Substitutions in an antibody Fv against a Flavobacterium TonB C-terminal domain-containing protein

Target, a TonB C-terminal domain-containing protein from Flavobacterium: MIIITSCQKESSKPAIVNPPLKVKKEAPKKTVFEYGVDENDKEIYNRTLVDSSPEYPGGINKFNIFLTKTYVMPKEAVENEAMGGIFTSFVIEKDGTLSQIKLLRDFGYGSGEELVRVLKLSPNWTPALKGGKRVRYIYSFPFYVK

Starting Fv, with the heavy chain (HC) and light chain (LC) each numbered sequentially: VH: QVQLQESGPGLVKPSETLSLTCTVSGFEINSGLLHWVRQAPGKGLEWLGVIDDAGYQQYNTPFTSRLTISVDTSKNQFSLKLSSVTAADTAVYYCARYDEKEEDHWGQGTLVTVSS VL: EIVLTQSPDFQSVTPKEKVTITCRASQSTYNQLHWYQQKPDQSPKLLIKHIKQRVSGIPSRFSGSGSGTDFTLTINSLEAEDAATYYCQQDFHLDLTFGQGTKLEIK

Predicted starting complex, target first:
Amino acid sequence: MIIITSCQKESSKPAIVNPPLKVKKEAPKKTVFEYGVDENDKEIYNRTLVDSSPEYPGGINKFNIFLTKTYVMPKEAVENEAMGGIFTSFVIEKDGTLSQIKLLRDFGYGSGEELVRVLKLSPNWTPALKGGKRVRYIYSFPFYVK
Amino acid sequence: QVQLQESGPGLVKPSETLSLTCTVSGFEINSGLLHWVRQAPGKGLEWLGVIDDAGYQQYNTPFTSRLTISVDTSKNQFSLKLSSVTAADTAVYYCARYDEKEEDHWGQGTLVTVSS
Amino acid sequence: EIVLTQSPDFQSVTPKEKVTITCRASQSTYNQLHWYQQKPDQSPKLLIKHIKQRVSGIPSRFSGSGSGTDFTLTINSLEAEDAATYYCQQDFHLDLTFGQGTKLEIK
């Protein structure tokens, strides 16, 4: 089994790897939710294909806090001195809800299932934008549990 | 049943780019981490890198300047390009995917020889 | 980077004997240490994950043990089909690394 570890390479240092949103503009502008939706666009986009990336309410630091405070190390993992990274992906929908939460890799003993439980508790994110429209976006990240 | 199959030229000239494709069947490519691993003749296994369909990627440090891994979800394929090859890049190249629960899946491997 | 050093590099073994292969890591891998089998002209196959957990379908004669930096793969009562090269592999730190391999042959 090959997995991304809790002691990351320098190039992957942050627990959550996603480009930051651009600095918000001062002038009156549309909020992300004021942008329209193309109901026929079923595509799921990634970081390289969108004009604006989705964001957890309050930004990536708030997402890290949410995960850290909510995650409970499974008893069996503690008992077996298990440690490592948990890699998941999920879709951020046009309304900001999370769907298709997939566990890609964990360190055993129920570690990944607990992160899936935590992600299901997420508040709505701001969705991605492409061509002036809200779009579906695939987000993936490693979460490192100490 | 999950299957992975490597394809591409078996002979590459020095200084050129080695290019391989892994075709995945029986499994949605967007549901896992996809790896390239190589094995020089008579030698051990060497991890090259990993990618997913959300743009996450990592490369083994010695290869960061020469190696690109990419994914095409519409074709259920992912690819490797290794530039500026030398005889040291002669190896069997494997694509692999790991089930988060139980099983690994490997292609059969393809030998790439770097020779004038 | 975590270097994995296996011992021995090569071992010739009589069927039914017990075989022990060791893997030493340059720093702790916690439970992120796995064992692969590669038979001649075949792709590698995962045998044991997370130190000691056999993958489904792997015979009970294979077992793993160890902790921290010192790990062991044991084959109790070697079978002829176990002639292969065995690799330990860690995924606690990037870059992912394999041991150099231990080749087992049948006498």

All structures and effects here were predicted by a model rather than measured, and real binding may differ.

1. HC S31T and HC Y56L were made in the starting design. HC S31 had grazed target K102 and L104, while HC Y56 rested against target F87. Predicted binding was essentially unchanged, and the start remained the working design. The threonine kept the same marginal contacts, but the leucine only brushed target S140. The pose shifted, taking HC Y98 off target R105 and LC L94 off target K9. An aliphatic side chain at HC 56 seemed tolerable, at least in this pairing.

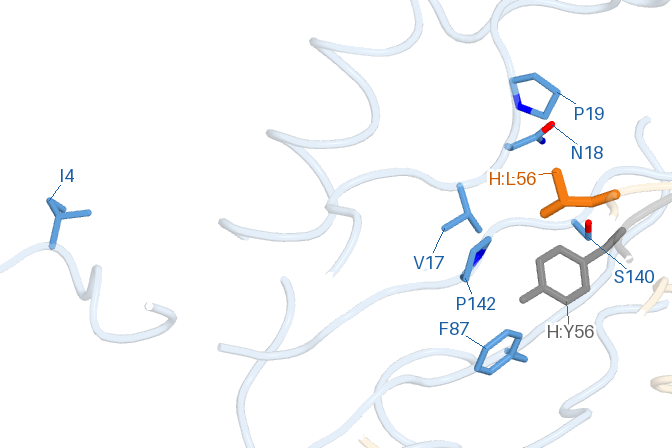
HC Y56L is shown with the old side chain in gray, the new one in orange and target residues, including F87, S140 and P142, in blue. Dashes in these pictures mark polar contacts in a single prediction; some don't hold up in repeat predictions, and the text doesn't count them.

2. This variant combined LC Q89W and LC F92S in CDR-L3. LC Q89 had no consistent target contact, and LC F92 lay against target M83. It was a poorer predicted binder and was set aside. The complex could not be modelled reliably. Losing the ring beside the methionine may have been costly, or the tryptophan may have crowded the base of the loop.

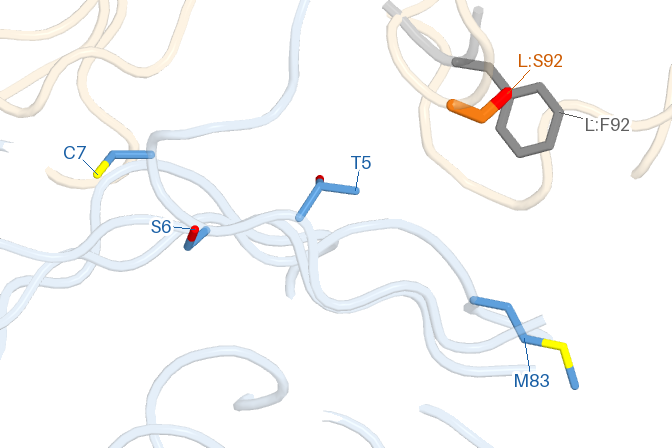
LC F92S is shown with target T5, S6, C7 and M83.

3. HC I29E was paired with HC E100D. HC I29 made no lasting contact, while HC E100 skimmed target L103, L104, R105 and D106. Predicted affinity increased greatly, and both substitutions entered the working design. HC E29 lightly touched target Q100 and K102, HC D100 had no steady partner, and HC D53 gained a backbone hydrogen bond to target N46. An acid near target K102 may have helped, as may a shorter acid near target D106, but these small contact changes do not explain so large a gain.

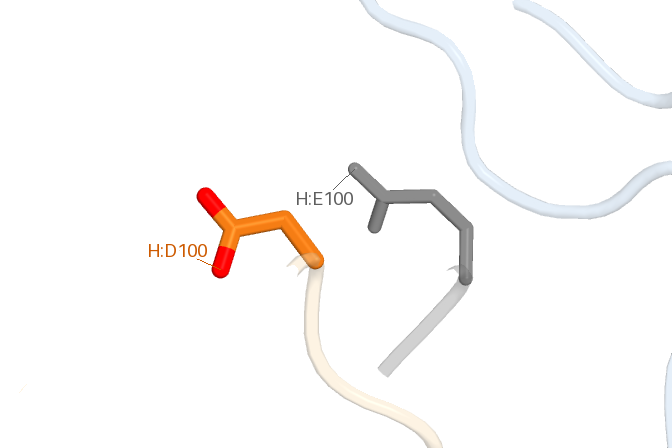
HC E100D is shown with the old binder laid onto the new pose and no target residue close enough to draw.

4. HC L33M, HC D104L and LC D91R came together. HC L33 had leaned on target F87, HC D104 had no regular contact, and LC D91 formed a salt bridge with target R105. Predicted binding was reduced, so none was kept. The methionine reached target F87 and L104, and the new leucine found no partner. LC R91 made backbone hydrogen bonds with target R105 and D106 but pressed its positive charge against that arginine. The shifted pose gained hydrogen bonds to target G108 and Y109 and lost those from HC D53 and LC N31 to target N46, M83 and F107. Turning a salt bridge into a repulsion is a plausible cause, though it was not tested alone.

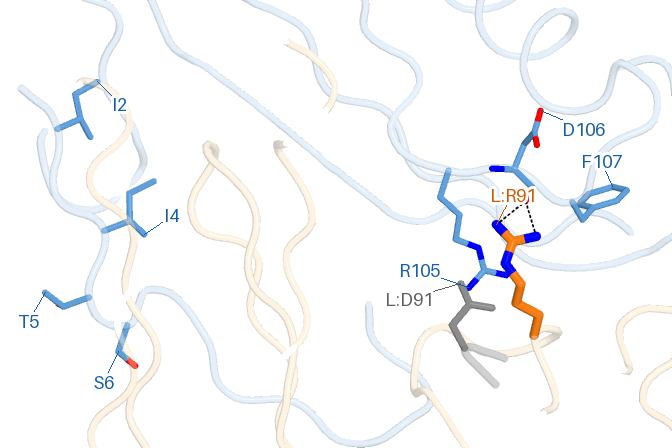
LC D91R is shown with target residues including R105, D106 and F107.

5. The substitutions were HC E29A, HC Y59F and HC Y98F. HC E29 had brushed target Q100 and K102, HC Y59 had a backbone hydrogen bond to target K9, and HC Y98 just reached target L104. Predicted affinity stayed about level, and the working design was retained. HC A29 and F59 made no steady contacts, while HC F98 still grazed target L104. The pose moved, bringing LC L94 onto target F87 but taking HC Y56 off target P142, among other exchanges. This suggests that the charge at HC 29 was not essential.

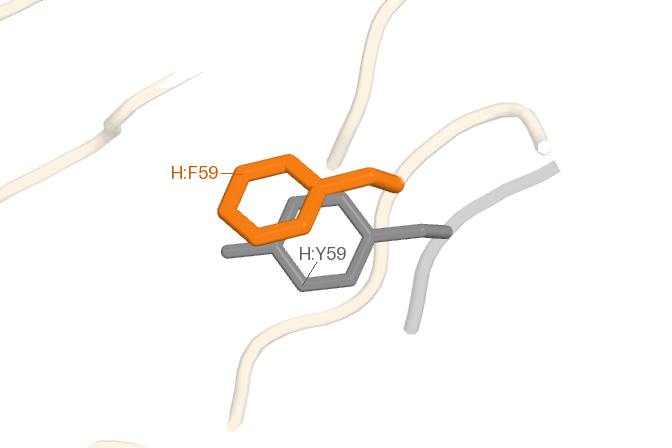
HC Y59F is shown with no target residue near enough to draw.

6. HC D53L was tried alone, at the CDR-H2 position that made a backbone hydrogen bond to target N46. Predicted binding was effectively unchanged, and the working design kept its aspartate. Leucine made the same bond, which probably explains the tolerance, since a main-chain interaction can survive a very different side chain.

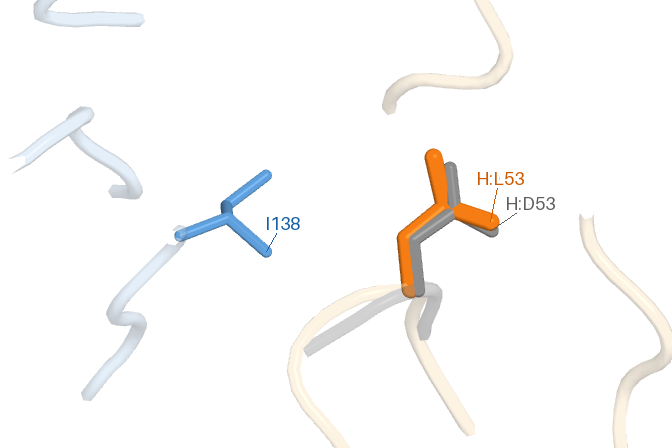
HC D53L is shown with target I138.

7. This variant carried HC D52N, HC Y56N and LC Q32L. HC D52 had hydrogen bonded to target S140, and HC Y56 covered target F87 and P142. LC Q32 had bonded to the backbone of target M83 while touching target G84 and F107. Predicted affinity decreased sharply, and the variant was dropped. No dependable pose emerged. The substitutions altered hydrogen-bonding groups and removed a ring from a nonpolar patch, so any of them could have contributed.

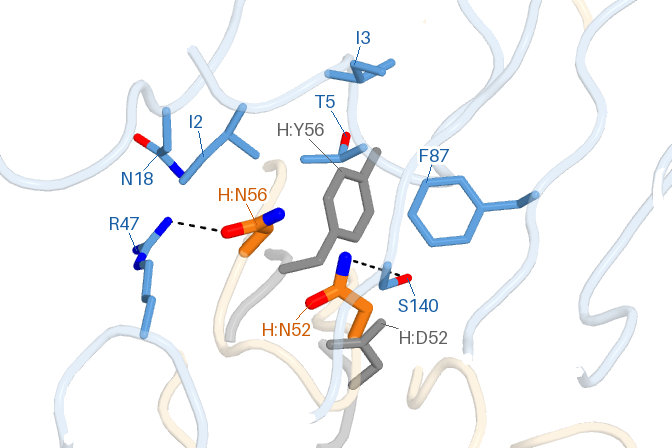
HC Y56N and HC D52N are shown with target residues including R47, F87 and S140.

8. HC G32V and HC A54V enlarged two small residues. HC G32 had lightly touched target L104, and HC A54 sat against the target strand at I138, Y139 and S140. The result was a far poorer predicted binder and was not carried forward. Its placement on the target was uncertain. A branched valine may have been too bulky at either site, or may have disfavored a backbone shape that glycine allowed.

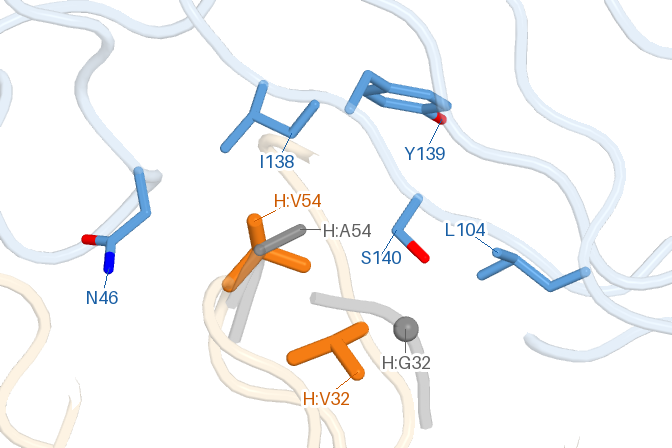
HC A54V and HC G32V are shown with target N46, L104, I138, Y139 and S140.

9. HC L33N was combined with LC N31D. HC L33 had contacted target F87, while LC N31 touched target A82 and hydrogen bonded to the backbone of target M83 and F107. Predicted binding was greatly reduced, and both were discarded. Without a trustworthy pose, the reasons are tentative. Asparagine is a poor match for a phenyl ring, and aspartate lacks the amide that lets asparagine donate hydrogen bonds to backbone carbonyls.

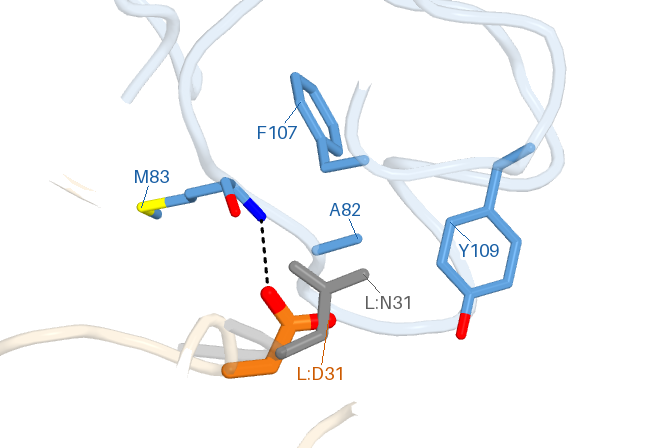
LC N31D is shown with target A82, M83, F107 and Y109.

10. HC Y56H changed only the tyrosine lying on target F87 and P142. Predicted affinity decreased steeply, so the tyrosine stayed. The new contacts could not be assigned with confidence. Leucine had been tolerated here in variant 1, whereas asparagine was part of the loss in variant 7. The patch therefore seemed to need nonpolar surface more than an aromatic ring as such.

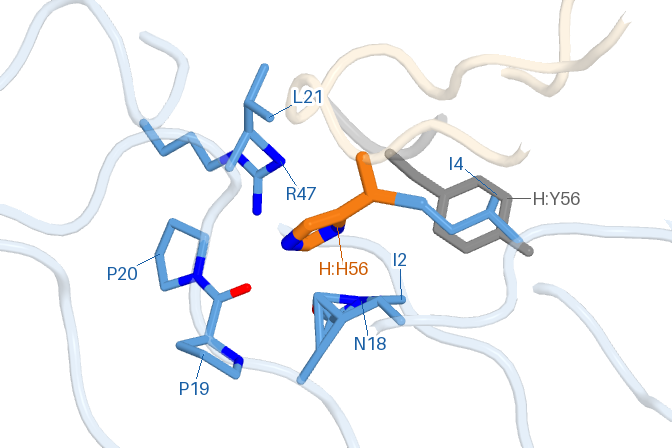
HC Y56H is shown with target residues including N18, P19, P20 and R47.

11. HC D53L returned alongside HC Y59D and LC L94F. HC D53 and Y59 had made backbone hydrogen bonds to target N46 and K9 respectively, and LC L94 lay against target Q8 and K9. Predicted binding was improved, and all three joined the working design. In a shifted pose, HC L53 kept its bond, HC D59 had no steady contact, and LC F94 settled against target K13 and F87. LC D95 lost its salt bridge to target K9, and LC H34 its hydrogen bond to target R105. Extra aromatic packing may have contributed, but no single substitution can be credited.

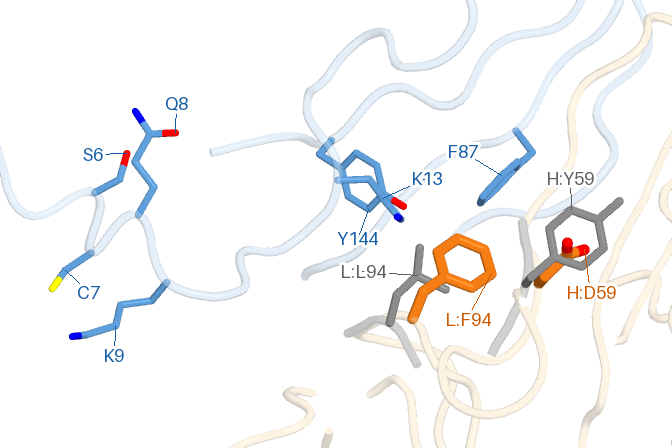
LC L94F and HC Y59D are shown with target residues including Q8, K9, K13 and F87.

12. HC G55F put a ring on a CDR-H2 glycine that had only skirted target N18, N46 and R47. This was a better predicted binder and became the working design. HC F55 lay against target R47 and T48 and made a backbone hydrogen bond to R47. As the sole substitution it accounts for the gain, probably by covering a stretch of target loop that glycine had left exposed.

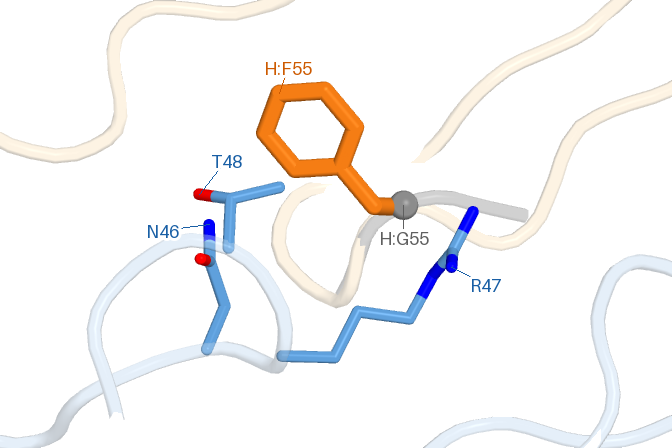
HC G55F is shown with target N46, R47 and T48.

13. HC G32R, HC L53G and LC L96I were made together. HC G32 had grazed target L104, HC L53 held the backbone bond to target N46, and LC L96 had no persistent contact. Predicted affinity decreased greatly, leaving the working design as it was. Neither HC R32 nor LC I96 engaged the target, and HC G53 only brushed target N46 and I138. Contacts gained elsewhere, including a salt bridge from HC E29 to target K102, did not compensate. Bulk at HC 32 or a looser CDR-H2 could have been responsible.

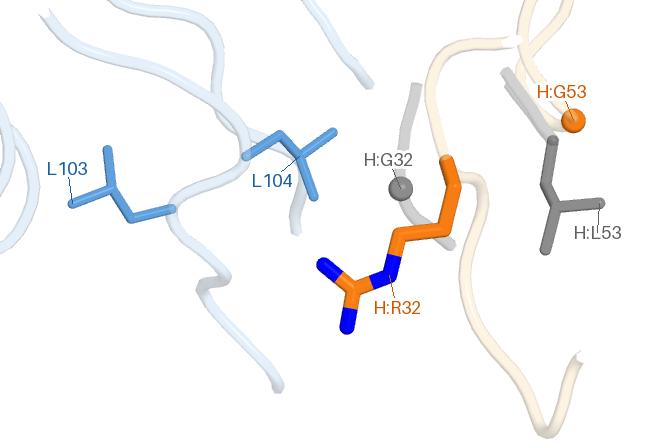
HC L53G and HC G32R are shown with target L103 and L104.

14. HC G32R was then made by itself, replacing the glycine at the edge of target L104. It too was a far poorer predicted binder, and glycine was kept. The arginine made only glancing contact with target L104, and HC L53 lost its backbone bond to target N46. This substitution was thus enough for a large loss. Together with variant 8, that suggests a bulky side chain here disturbs the neighboring loops.

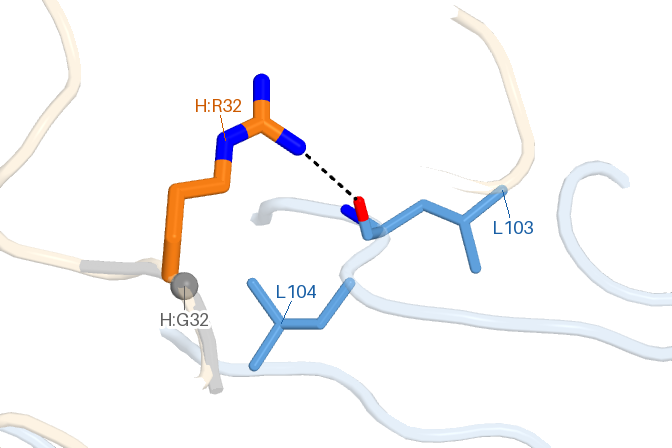
HC G32R is shown with target L103 and L104.

15. HC S31N was paired with HC H35N. HC S31 had faint contacts with target S89, K102 and L104, and HC H35 had none that lasted. Predicted binding was reduced, and neither was adopted. HC N31 nestled against target S89 and I138 and made a backbone hydrogen bond to target K102, while HC N35 stayed unengaged. The pose shifted, and LC K52 gained a hydrogen bond to target N80. These added contacts do not explain the loss. HC H35 may have been supporting the binding loops from within the Fv.

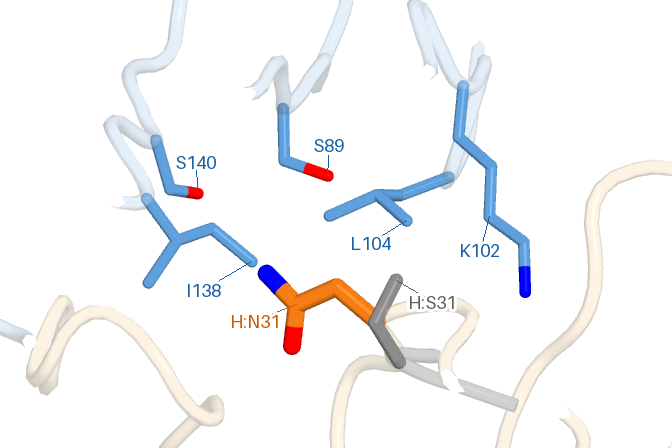
HC S31N is shown with target S89, K102, L104, I138 and S140.

16. HC S31I came with the reversion LC F94L. HC S31 had skimmed target S89, K102 and L104, and LC F94 rested on target K13 and F87. Predicted binding was about the same, so the working design stood. HC I31 just reached target K102, and LC L94 brushed target C7 and K9. HC Y98 gained contact with target R105, while LC Q32 lost its bond to the backbone of target M83. Unless the isoleucine compensated, the ring at LC 94 was not essential to the gain in variant 11.

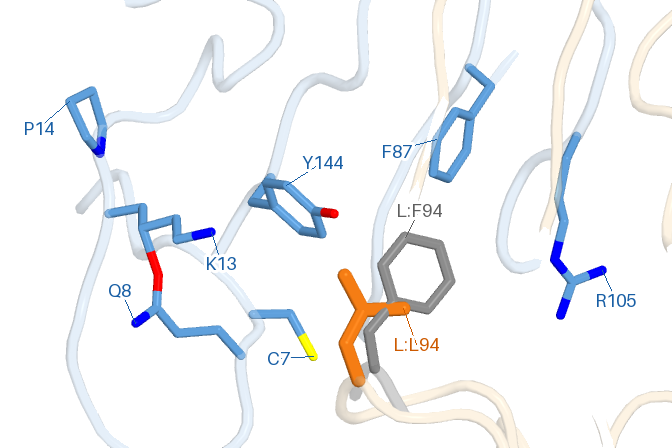
LC F94L is shown with target residues including C7, K13 and F87.

The best design overall was variant 12, a far better predicted binder than the start, with a confidently modelled interface. It carried HC I29E, D53L, G55F, Y59D and E100D, together with LC L94F.

Final sequence: VH: QVQLQESGPGLVKPSETLSLTCTVSGFEENSGLLHWVRQAPGKGLEWLGVIDLAFYQQDNTPFTSRLTISVDTSKNQFSLKLSSVTAADTAVYYCARYDDKEEDHWGQGTLVTVSS VL: EIVLTQSPDFQSVTPKEKVTITCRASQSTYNQLHWYQQKPDQSPKLLIKHIKQRVSGIPSRFSGSGSGTDFTLTINSLEAEDAATYYCQQDFHFDLTFGQGTKLEIK

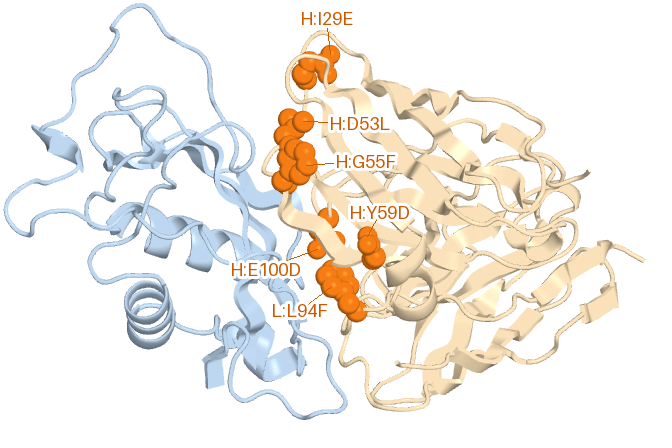
The whole final complex is shown with the target in pale blue, the binder in pale orange and the side chains that differ from the start as orange spheres.

The predictions favor a binder that covers the target's strands around F87, L104 and P142 with nonpolar surface, supplied here by HC L33 and HC Y56. In CDR-H2 they favor phenylalanine at HC 55 against target R47 and T48, the only gain traced to one substitution. They also support keeping a small residue at HC 54 against target I138 to S140, and HC D52 as a hydrogen-bond partner for target S140, although these were changed only in combinations. HC 53 reached target N46 through a backbone bond and accepted either aspartate or leucine.

On the light chain, again judging from combined substitutions, the predictions favor amides at LC 31 and 32 for the target backbone around M83 and F107, a ring at LC 92 against target M83, and an acid at LC 91 opposite target R105. They also favor the pair HC E29 and D100, which gave the largest step in predicted affinity without a clear structural reason.

The clearest things to avoid are arginine in place of HC G32 and histidine in place of HC Y56, each of which sharply reduced predicted binding on its own. By inference, other bulky residues at HC 32, small polar residues facing target F87 and a positive charge beside target R105 are also poor choices.